# Substitutions in a minibinder against a bacterial DUF7832 domain

The site on this bacterial DUF7832 domain-containing protein posed a mixed chemical problem: aromatic and methionine side chains lay among many carboxylates. A binder had to cover the nonpolar surface without stranding those charges. Everything said here about structures and binding was computed, not measured.

Target sequence: MAIDRIDWHGESAEEAGFPNENGGTHIGIYLAWIIQHHLEGEFHQEESAEELEQVRNREITGREFLISMCDEKFWEEDLNPEAFVFTQHYYESHQFFKDYDEALEKNLGLTNTYAAEDTWASYDLIAPIISERFEAWKKSKV

Starting 74-residue minibinder: MRKIDFEAFKKSLKNKRLVMKAARIEYWLRENGGEVDDDAYSLAEEIYREGKESGDPEAAIDFKREFREEYIDR

Modelled complex:
């Protein structure tokens, strides 16, 4: 079972007047955070090494990686074991989605999840929030 | 019958997304002791459907036949 998929959101994005691919922007931003912090799974270290570097160098976005290297689907093996446990805690609890929507509204005035642009500026807005949650989670499991 | 040669299959594909679908099926089969679950089956059907509609139609047809023979209709 996938953690998340673009096609779970594509209809909602289109109904709001955005491209189908905008259903994956939040997924891509989360994946970019994973990759920037070296939390990707061995699957991608084996199969996607060049593209991992492209994300780290900001040559492609996390959504572009999600589409090309993950086939629009976000799976457990895209993460290392620690990141998977964190993702169950933060992403699958839907807390990430709440934080994402709040940040978009407060900083960009956006009231629809799928309105965010797939840019490194959007990433830079969200990434510190994920980092704060990750550090809090690591401290809480001690 | 020989098992599917995933390396040869992936090299035969022109579409990178199909290569990655195949790589993921191979990874799951390795992790599941060669057993196909619903996710692997679904991804194999995507390879068939999308390969026929892209530049990889012969590879897609051959893969579907071999995948069924090796893992489904045994």
């Amino acid at each position: 079972m996938a953690i998340d998929r673009i096609d779970w959101h594509g209809e909602s994005a289109e109904e709001a007047g955005f491209p189908n691919e905008n259903g994956g922007t939040h997924i891509g931003i989360y994946l970019a955070w994973i990759i920037q912090h070296h939390l990707e799974g061995e699957f991608h270290q084996e199969e996607s090494a060049e593209e991992l570097e492209q994300v780290r160098n900001r040559e492609i976005t996390g959504r572009e990686f999600l589409i090309s290297m993950c086939d629009e689907k976000f799976w457990e093996e895209d993460l290392n074991p620690e990141a998977f446990v964190f993702t169950q805690h933060y992403y699958e609890s839907h807390q990430f989605f709440k934080d994402y929507d709040e940040a978009l509204e407060k900083n960009l005035g956006l009231t629809n999840t799928y309105a965010a642009e797939d840019t490194w500026a959007s990433y830079d807005l969200i990434a510190p929030i994920i980092s704060e949650r990750f550090e809090a989670w690591k401290k809480s499991k001690v | 019958m020989r098992k599917i040669d995933f390396e040869a299959f992936k090299k035969s594909l022109k579409n990178k997304r199909l290569v990655m679908k195949a790589a993921r099926i191979e990874y799951w089969l390795r992790e599941n002791g060669g057993e196909v679950d619903d996710d692997a089956y679904s991804l194999a059907e995507e390879i068939y459907r999308e390969g026929k509609e892209s530049g990889d139609p012969e590879a897609a047809i051959d893969f579907k036949r071999e995948f069924r023979e090796e893992y489904i209709d045994r």

The binder's helix 2 lay across target F43, M69 and W75, with helix 3 alongside. Each step applied substitutions to the template, the best design up to that point. All substitutions refer to the binder.

## Step 1: K10->R + R24->K + R30->M + E46->K

This variant ranked far lower, and no reliable complex was predicted. In the template, binder R24 on helix 2 had rested against target F43, W75 and E77 and formed salt bridges with E77 and D78. Lysine kept the charge but lacked arginine's flat, branched tip. Binder R30 and E46 also gave up the charges that had paired with target E46 and K73, while the helix 1 change opposite target E47 was conservative.

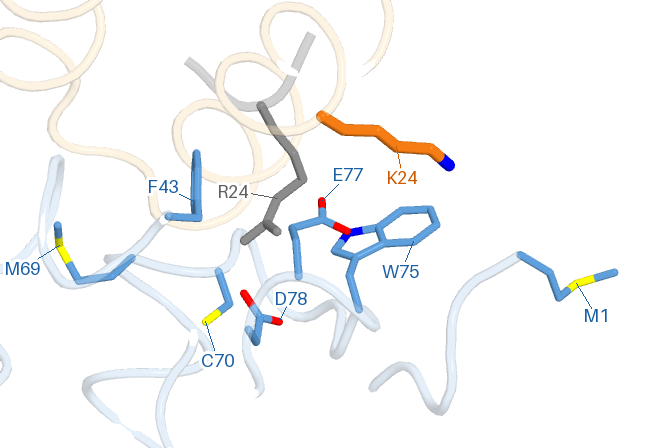
R24->K overlaid on the template pose near target F43, W75, E77 and D78, with the old side chain gray, the new one orange and target residues blue. The close-ups each come from a single predicted structure, whose polar contacts are dashed; the text follows the consensus of the predictions, so the two can differ.

## Step 2: A23->Y + R24->D + W28->V + D39->Y

Predicted affinity decreased sharply, leaving no trustworthy pose. Aspartate at binder position 24 would have faced target E77 and D78, probably repelling them. Valine could not reproduce binder W28's hydrogen bond to target E77, and tyrosine may have been too large where A23 met target F43 and E47.

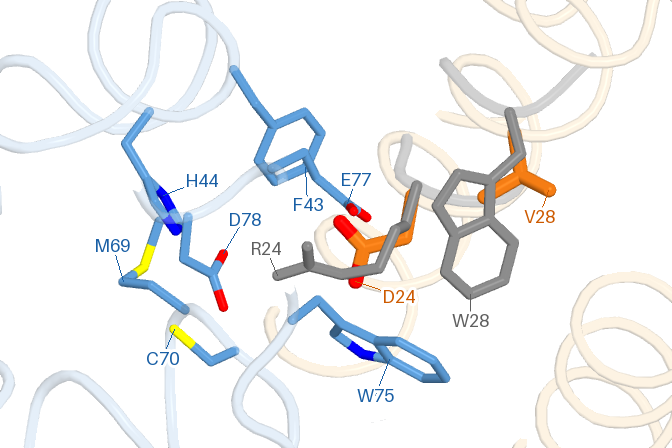
R24->D + W28->V overlaid on the template pose near target F43, W75, E77 and D78.

## Step 3: Y27->F + E31->K + Y48->F

The variant ranked about level with the template and was not kept. On helix 2, binder F27 retained the tyrosine's contacts with target F43 and E77 and added E42 and E46. Binder K31 gained a salt bridge with target E42, but R24 lost its hold on target E77, so gains and losses may have cancelled. Position 48 on helix 3 made no lasting contact.

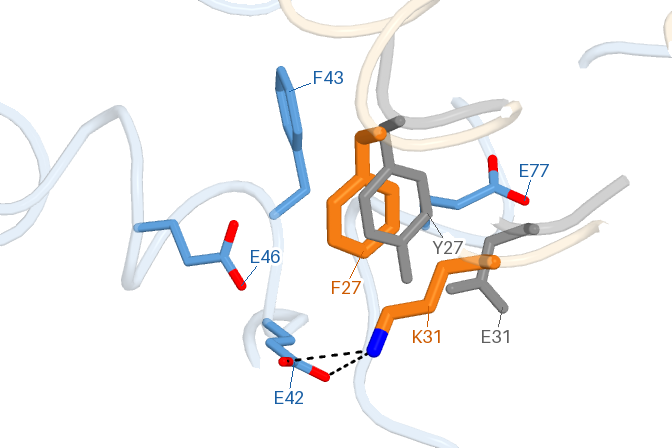
Y27->F + E31->K beside target E42, F43, E46 and E77.

## Step 4: K10->R + M20->S + K21->H + R24->H

This was a much poorer predicted binder, with no dependable placement. Serine removed most of binder M20, the helix 2 side chain lying on target F43 and M69. The largely neutral histidines were probably weak replacements for binder K21 and R24, which had paired with target D71, E77 and D78.

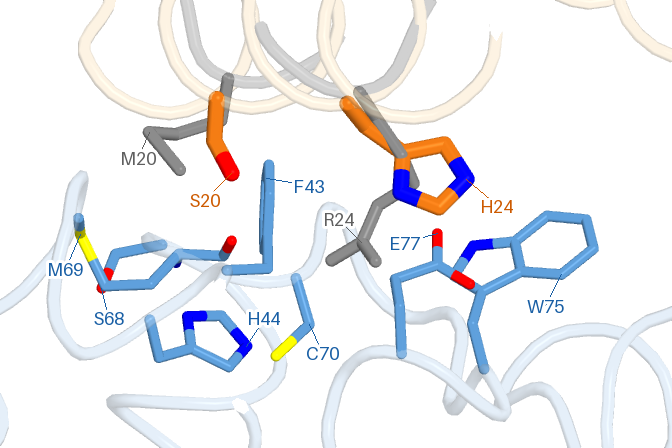
R24->H + M20->S overlaid on the template pose near target F43, M69, W75 and E77.

## Step 5: K16->A + Y27->W + R30->Q + L43->A

The design underperformed badly in silico, and its pose shifted. Binder W27 still touched target F43 and E77 and added E42. However, A16 no longer reached target M69, Q30 lost the salt bridge with target E46, and A43 on helix 3 lost a marginal contact. Both ends of the helix 2 binding face had plausibly been loosened.

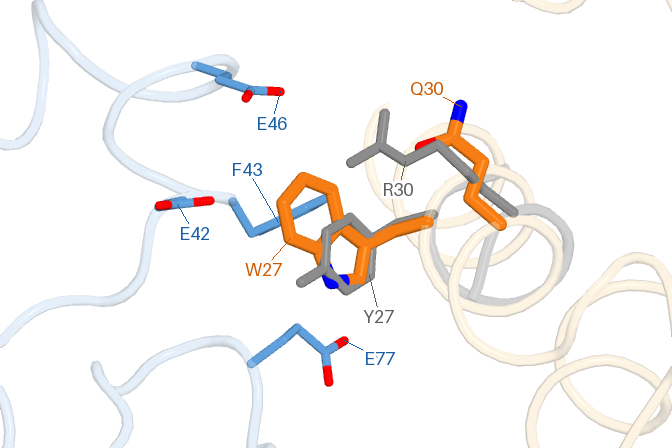
Y27->W + R30->Q beside target E42, F43, E46 and E77.

## Step 6: R24->Q + R30->Q + E46->Y

The ranking fell steeply, and the binder could not be placed with confidence. Each substitution neutralized a salt-bridging residue: binder R24 opposite target E77 and D78, R30 opposite target E46, and binder E46 opposite target K73. Glutamine could hydrogen-bond but could not balance a carboxylate's charge.

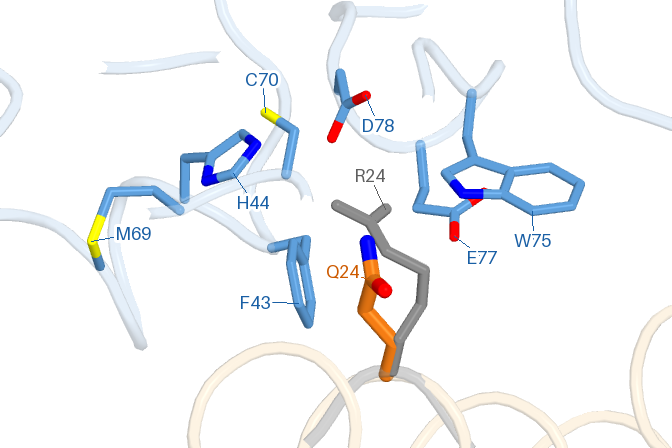
R24->Q overlaid on the template pose near target F43, W75, E77 and D78.

## Step 7: W28->M + L43->A + E45->R + G51->V

Predicted affinity decreased greatly. Binder W28 had lain against target W75 and hydrogen-bonded to E77, whereas methionine, lacking a ring or a donor, only grazed E77. The new helix 3 residues made no stable contacts, and binder K10 lost its salt bridge with target E47. The missing indole was a plausible cause, though it was not tested alone.

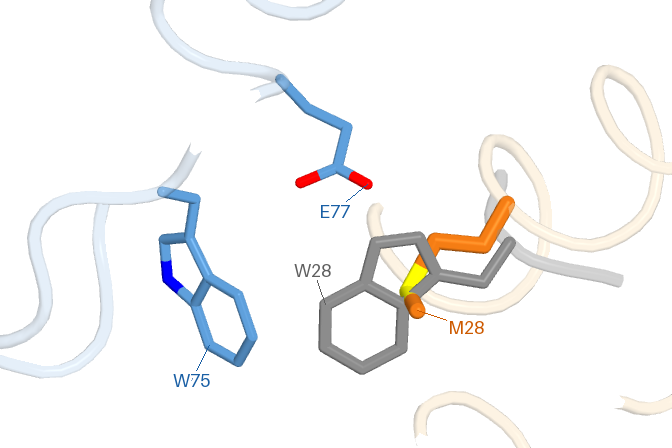
W28->M beside target W75 and E77.

## Step 8: K16->W + R17->Y + A23->W + D39->N

This combination ranked far lower and yielded no credible pose. Early in helix 2, aromatics replaced binder K16, which had touched target M69, and R17, which had formed salt bridges with target D71 and E72. Lost positive charge and crowding at position 23 could both have contributed.

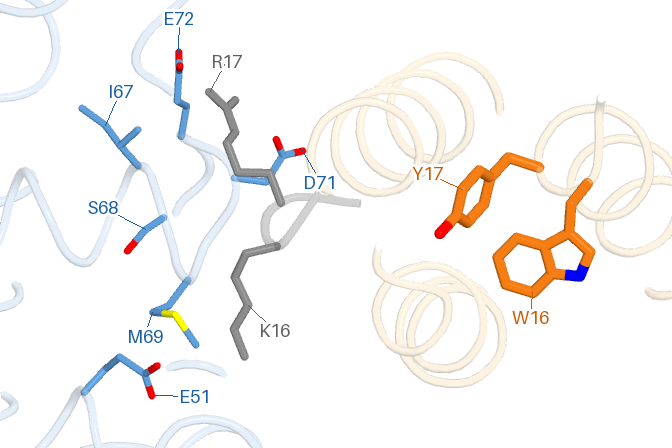
R17->Y + K16->W overlaid on the template pose near target E51, M69, D71 and E72.

## Step 9: M20->L + A23->M + E46->K

The result was a far poorer predicted binder whose position remained uncertain. Branched leucine may have fitted target F43 and M69 less well than flexible methionine, and position 23 again grew. Binder K46 would have traded repulsion from target D71 for repulsion from K73.

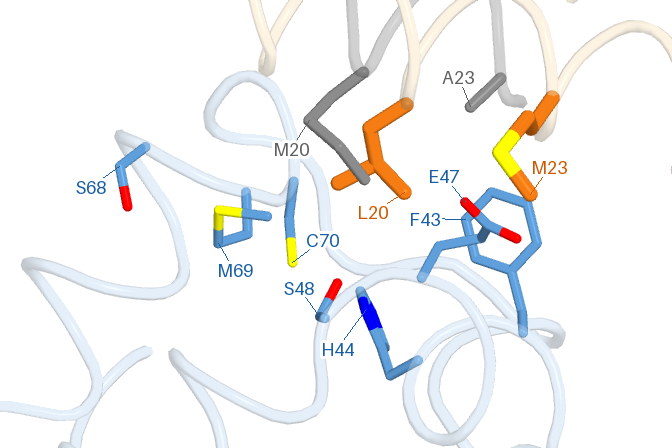
M20->L + A23->M with target F43, E47 and M69.

## Step 10: R24->H + D39->E + L43->F + E46->D

Predicted affinity decreased steeply, despite new contacts. On helix 3, binder F43 settled against target D71, K73 and W75, and E39 swapped a hydrogen bond to the target M1 backbone for a salt bridge with R5. Binder H24 hydrogen-bonded to target E77 and the M69 backbone but lost arginine's salt bridges and W75 contact. The shorter binder D46 lost target K73 yet stayed near D71. The lost charge pairs apparently outweighed the additions.

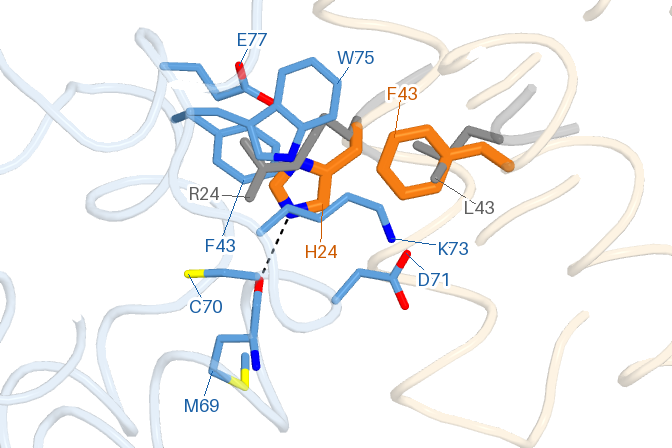
R24->H + L43->F among target F43, M69, D71, K73, W75 and E77.

## Step 11: Y27->F + E31->K + K64->Y

This variant outperformed the template in silico and replaced it. Binder F27 touched target E42, F43 and E77, while R24 again let go of E77. Neither K31 nor Y64 on helix 4 held a steady contact, though K31 may have suited the acidic surroundings better than glutamate. Step 3 shared the helix 2 substitutions without gaining, and the contacts did not explain the difference.

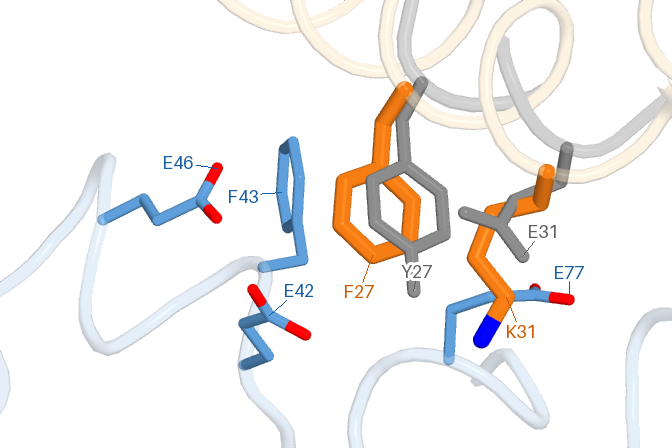
Y27->F + E31->K near target E42, F43, E46 and E77.

## Step 12: K16->G + K21->L + A23->M + F27->V

Against the new template, this design ranked far lower, with no convincing complex. Binder K16 had by now paired with target E51, and K21 with D71, and both charges were removed. Valine offered less surface to target F43 than the ring had, and glycine may have weakened helix 2.

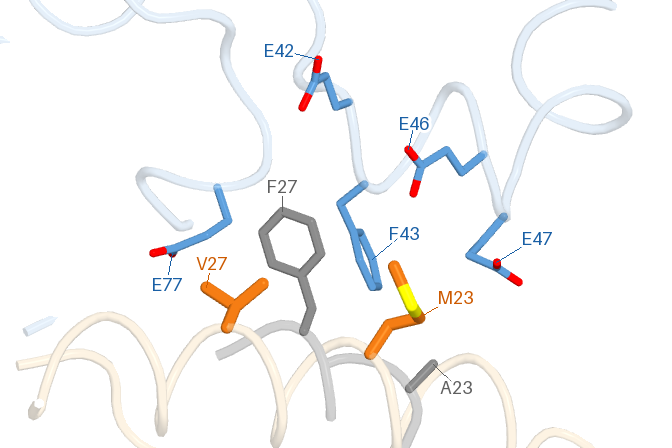
F27->V + A23->M with target E42, F43, E46, E47 and E77.

## Step 13: K16->Y + R17->L + L43->V + E46->Q

The variant underperformed heavily in silico, and its docking was unreliable. As in step 8, binder positions 16 and 17 lost their charges, presumably leaving target E51 and E72 without partners. Neutral Q46 on helix 3 would have relieved repulsion from target D71 but forfeited the K73 salt bridge.

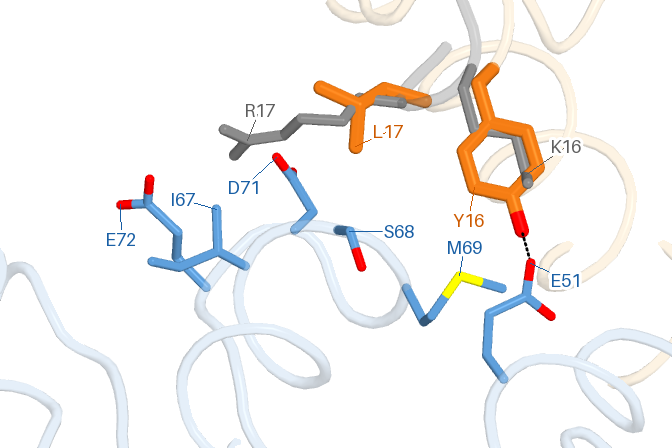
R17->L + K16->Y with target E51, M69, D71 and E72.

## Step 14: K16->N + A23->Y + R24->K + E46->D

Here too predicted affinity decreased sharply, and no pose was well supported. Binder K24 and D46 preserved charge but changed shape or reach toward target D78 and K73. Asparagine removed the charge facing target E51, and Y23 may have crowded target F43, so the conservative changes could not be judged separately.

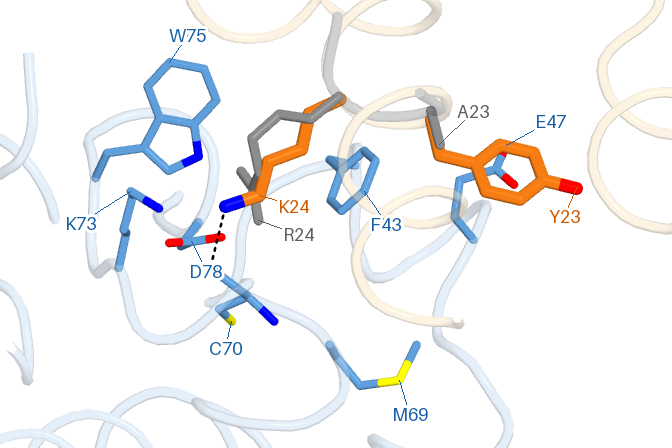
R24->K + A23->Y with target F43, E47, W75 and D78.

## Step 15: M20->V + K21->D + R24->F + E46->D

This set gave a much poorer predicted binder without a dependable pose. Binder D21 would have put like charge beside target D71. Phenylalanine at position 24 might have suited the target's rings but could not pair with D78, and V20 was probably too short to span target F43 and M69.

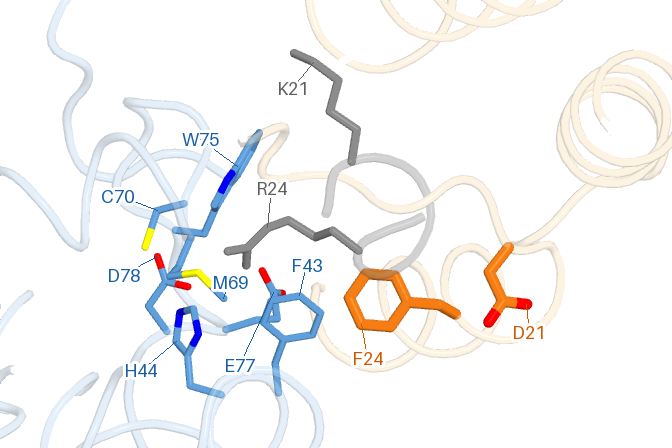
R24->F + K21->D overlaid on the template pose near target F43, W75, E77 and D78.

## Step 16: D37->S + Y41->I + R49->E + P57->E

The design ranked higher and became the template. Position 37 lay in a loop, 41 and 49 in helix 3, and 57 in helix 4. None held a target contact before or after, so contacts could not explain the gain. An effect on the binder's own fold was possible.

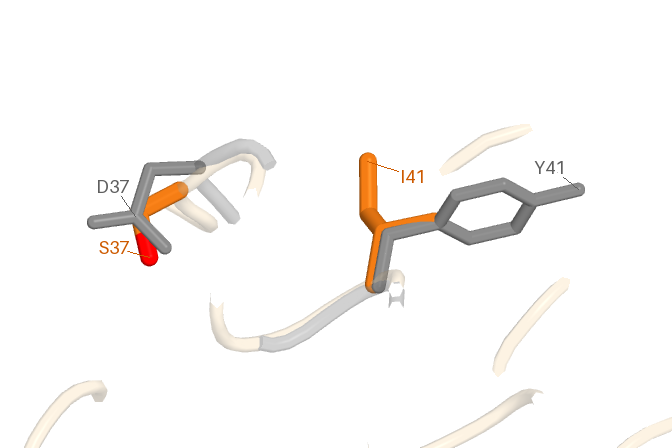
D37->S + Y41->I, with no target residue near enough to be drawn.

## Step 17: R24->Q + F27->W + D39->A

The variant ranked far below the template. Binder Q24 kept target F43 but lost W75 and the D78 salt bridge. Despite its size, W27 lost target E42 and E46, and A39 gave up both target W75 and the hydrogen bond to the M1 backbone. Losses around W75 likely contributed.

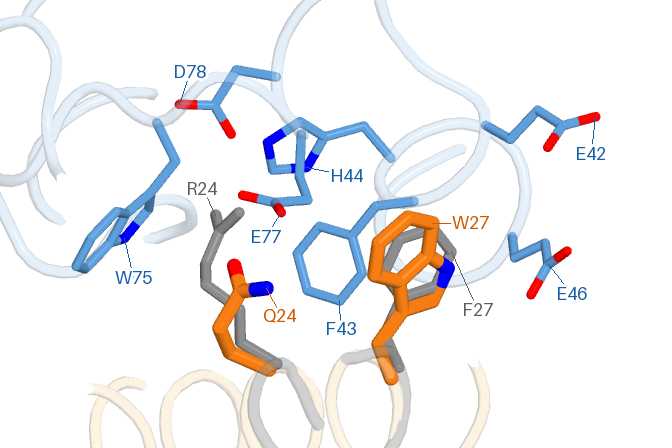
F27->W + R24->Q beside target E42, F43, E46, W75 and D78.

## The resulting design

The best design came from step 16 and carried Y27->F + E31->K + D37->S + Y41->I + R49->E + P57->E + K64->Y. It ranked higher than the start, with a confidently predicted interface in which binder K31 paired with target E42.

Final sequence: MRKIDFEAFKKSLKNKRLVMKAARIEFWLRKNGGEVSDDAISLAEEIYEEGKESGDEEAAIDFYREFREEYIDR

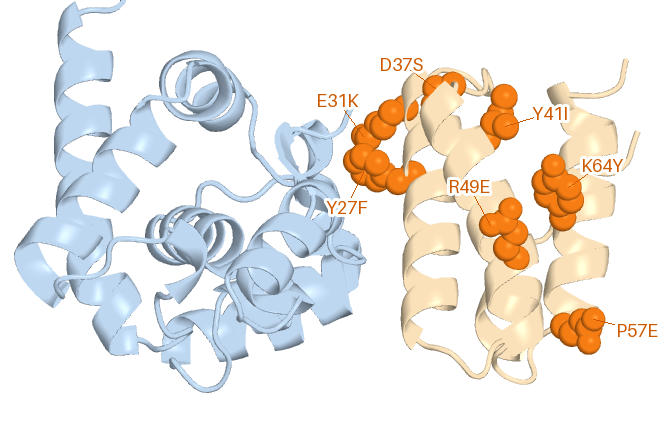
The final complex, with the target pale blue, the binder pale orange and side chains differing from the start as orange spheres.

## What the predictions favored

Helix 2 carried the interface. The predictions favored a nonpolar center over target F43: methionine at binder position 20, a small residue at 23, and phenylalanine or tyrosine at 27. Binder R24 combined contact with target F43 and W75 with a salt bridge to D78, while W28 met target W75 and E77.

Around this center, they favored positive binder side chains facing acids: K16 for target E51, R17 and K21 for the D71–E72 loop, R30 for target E46 and, less certainly, K31 for E42. On helix 3, binder D39 met the target's M1 backbone and W75, and binder E46 paired with target K73.

The changes to avoid were replacing binder R24, M20 or W28, enlarging A23, and stripping those charges. Every such variant ranked far lower, although substitutions always came in groups, so each individual preference remained an inference.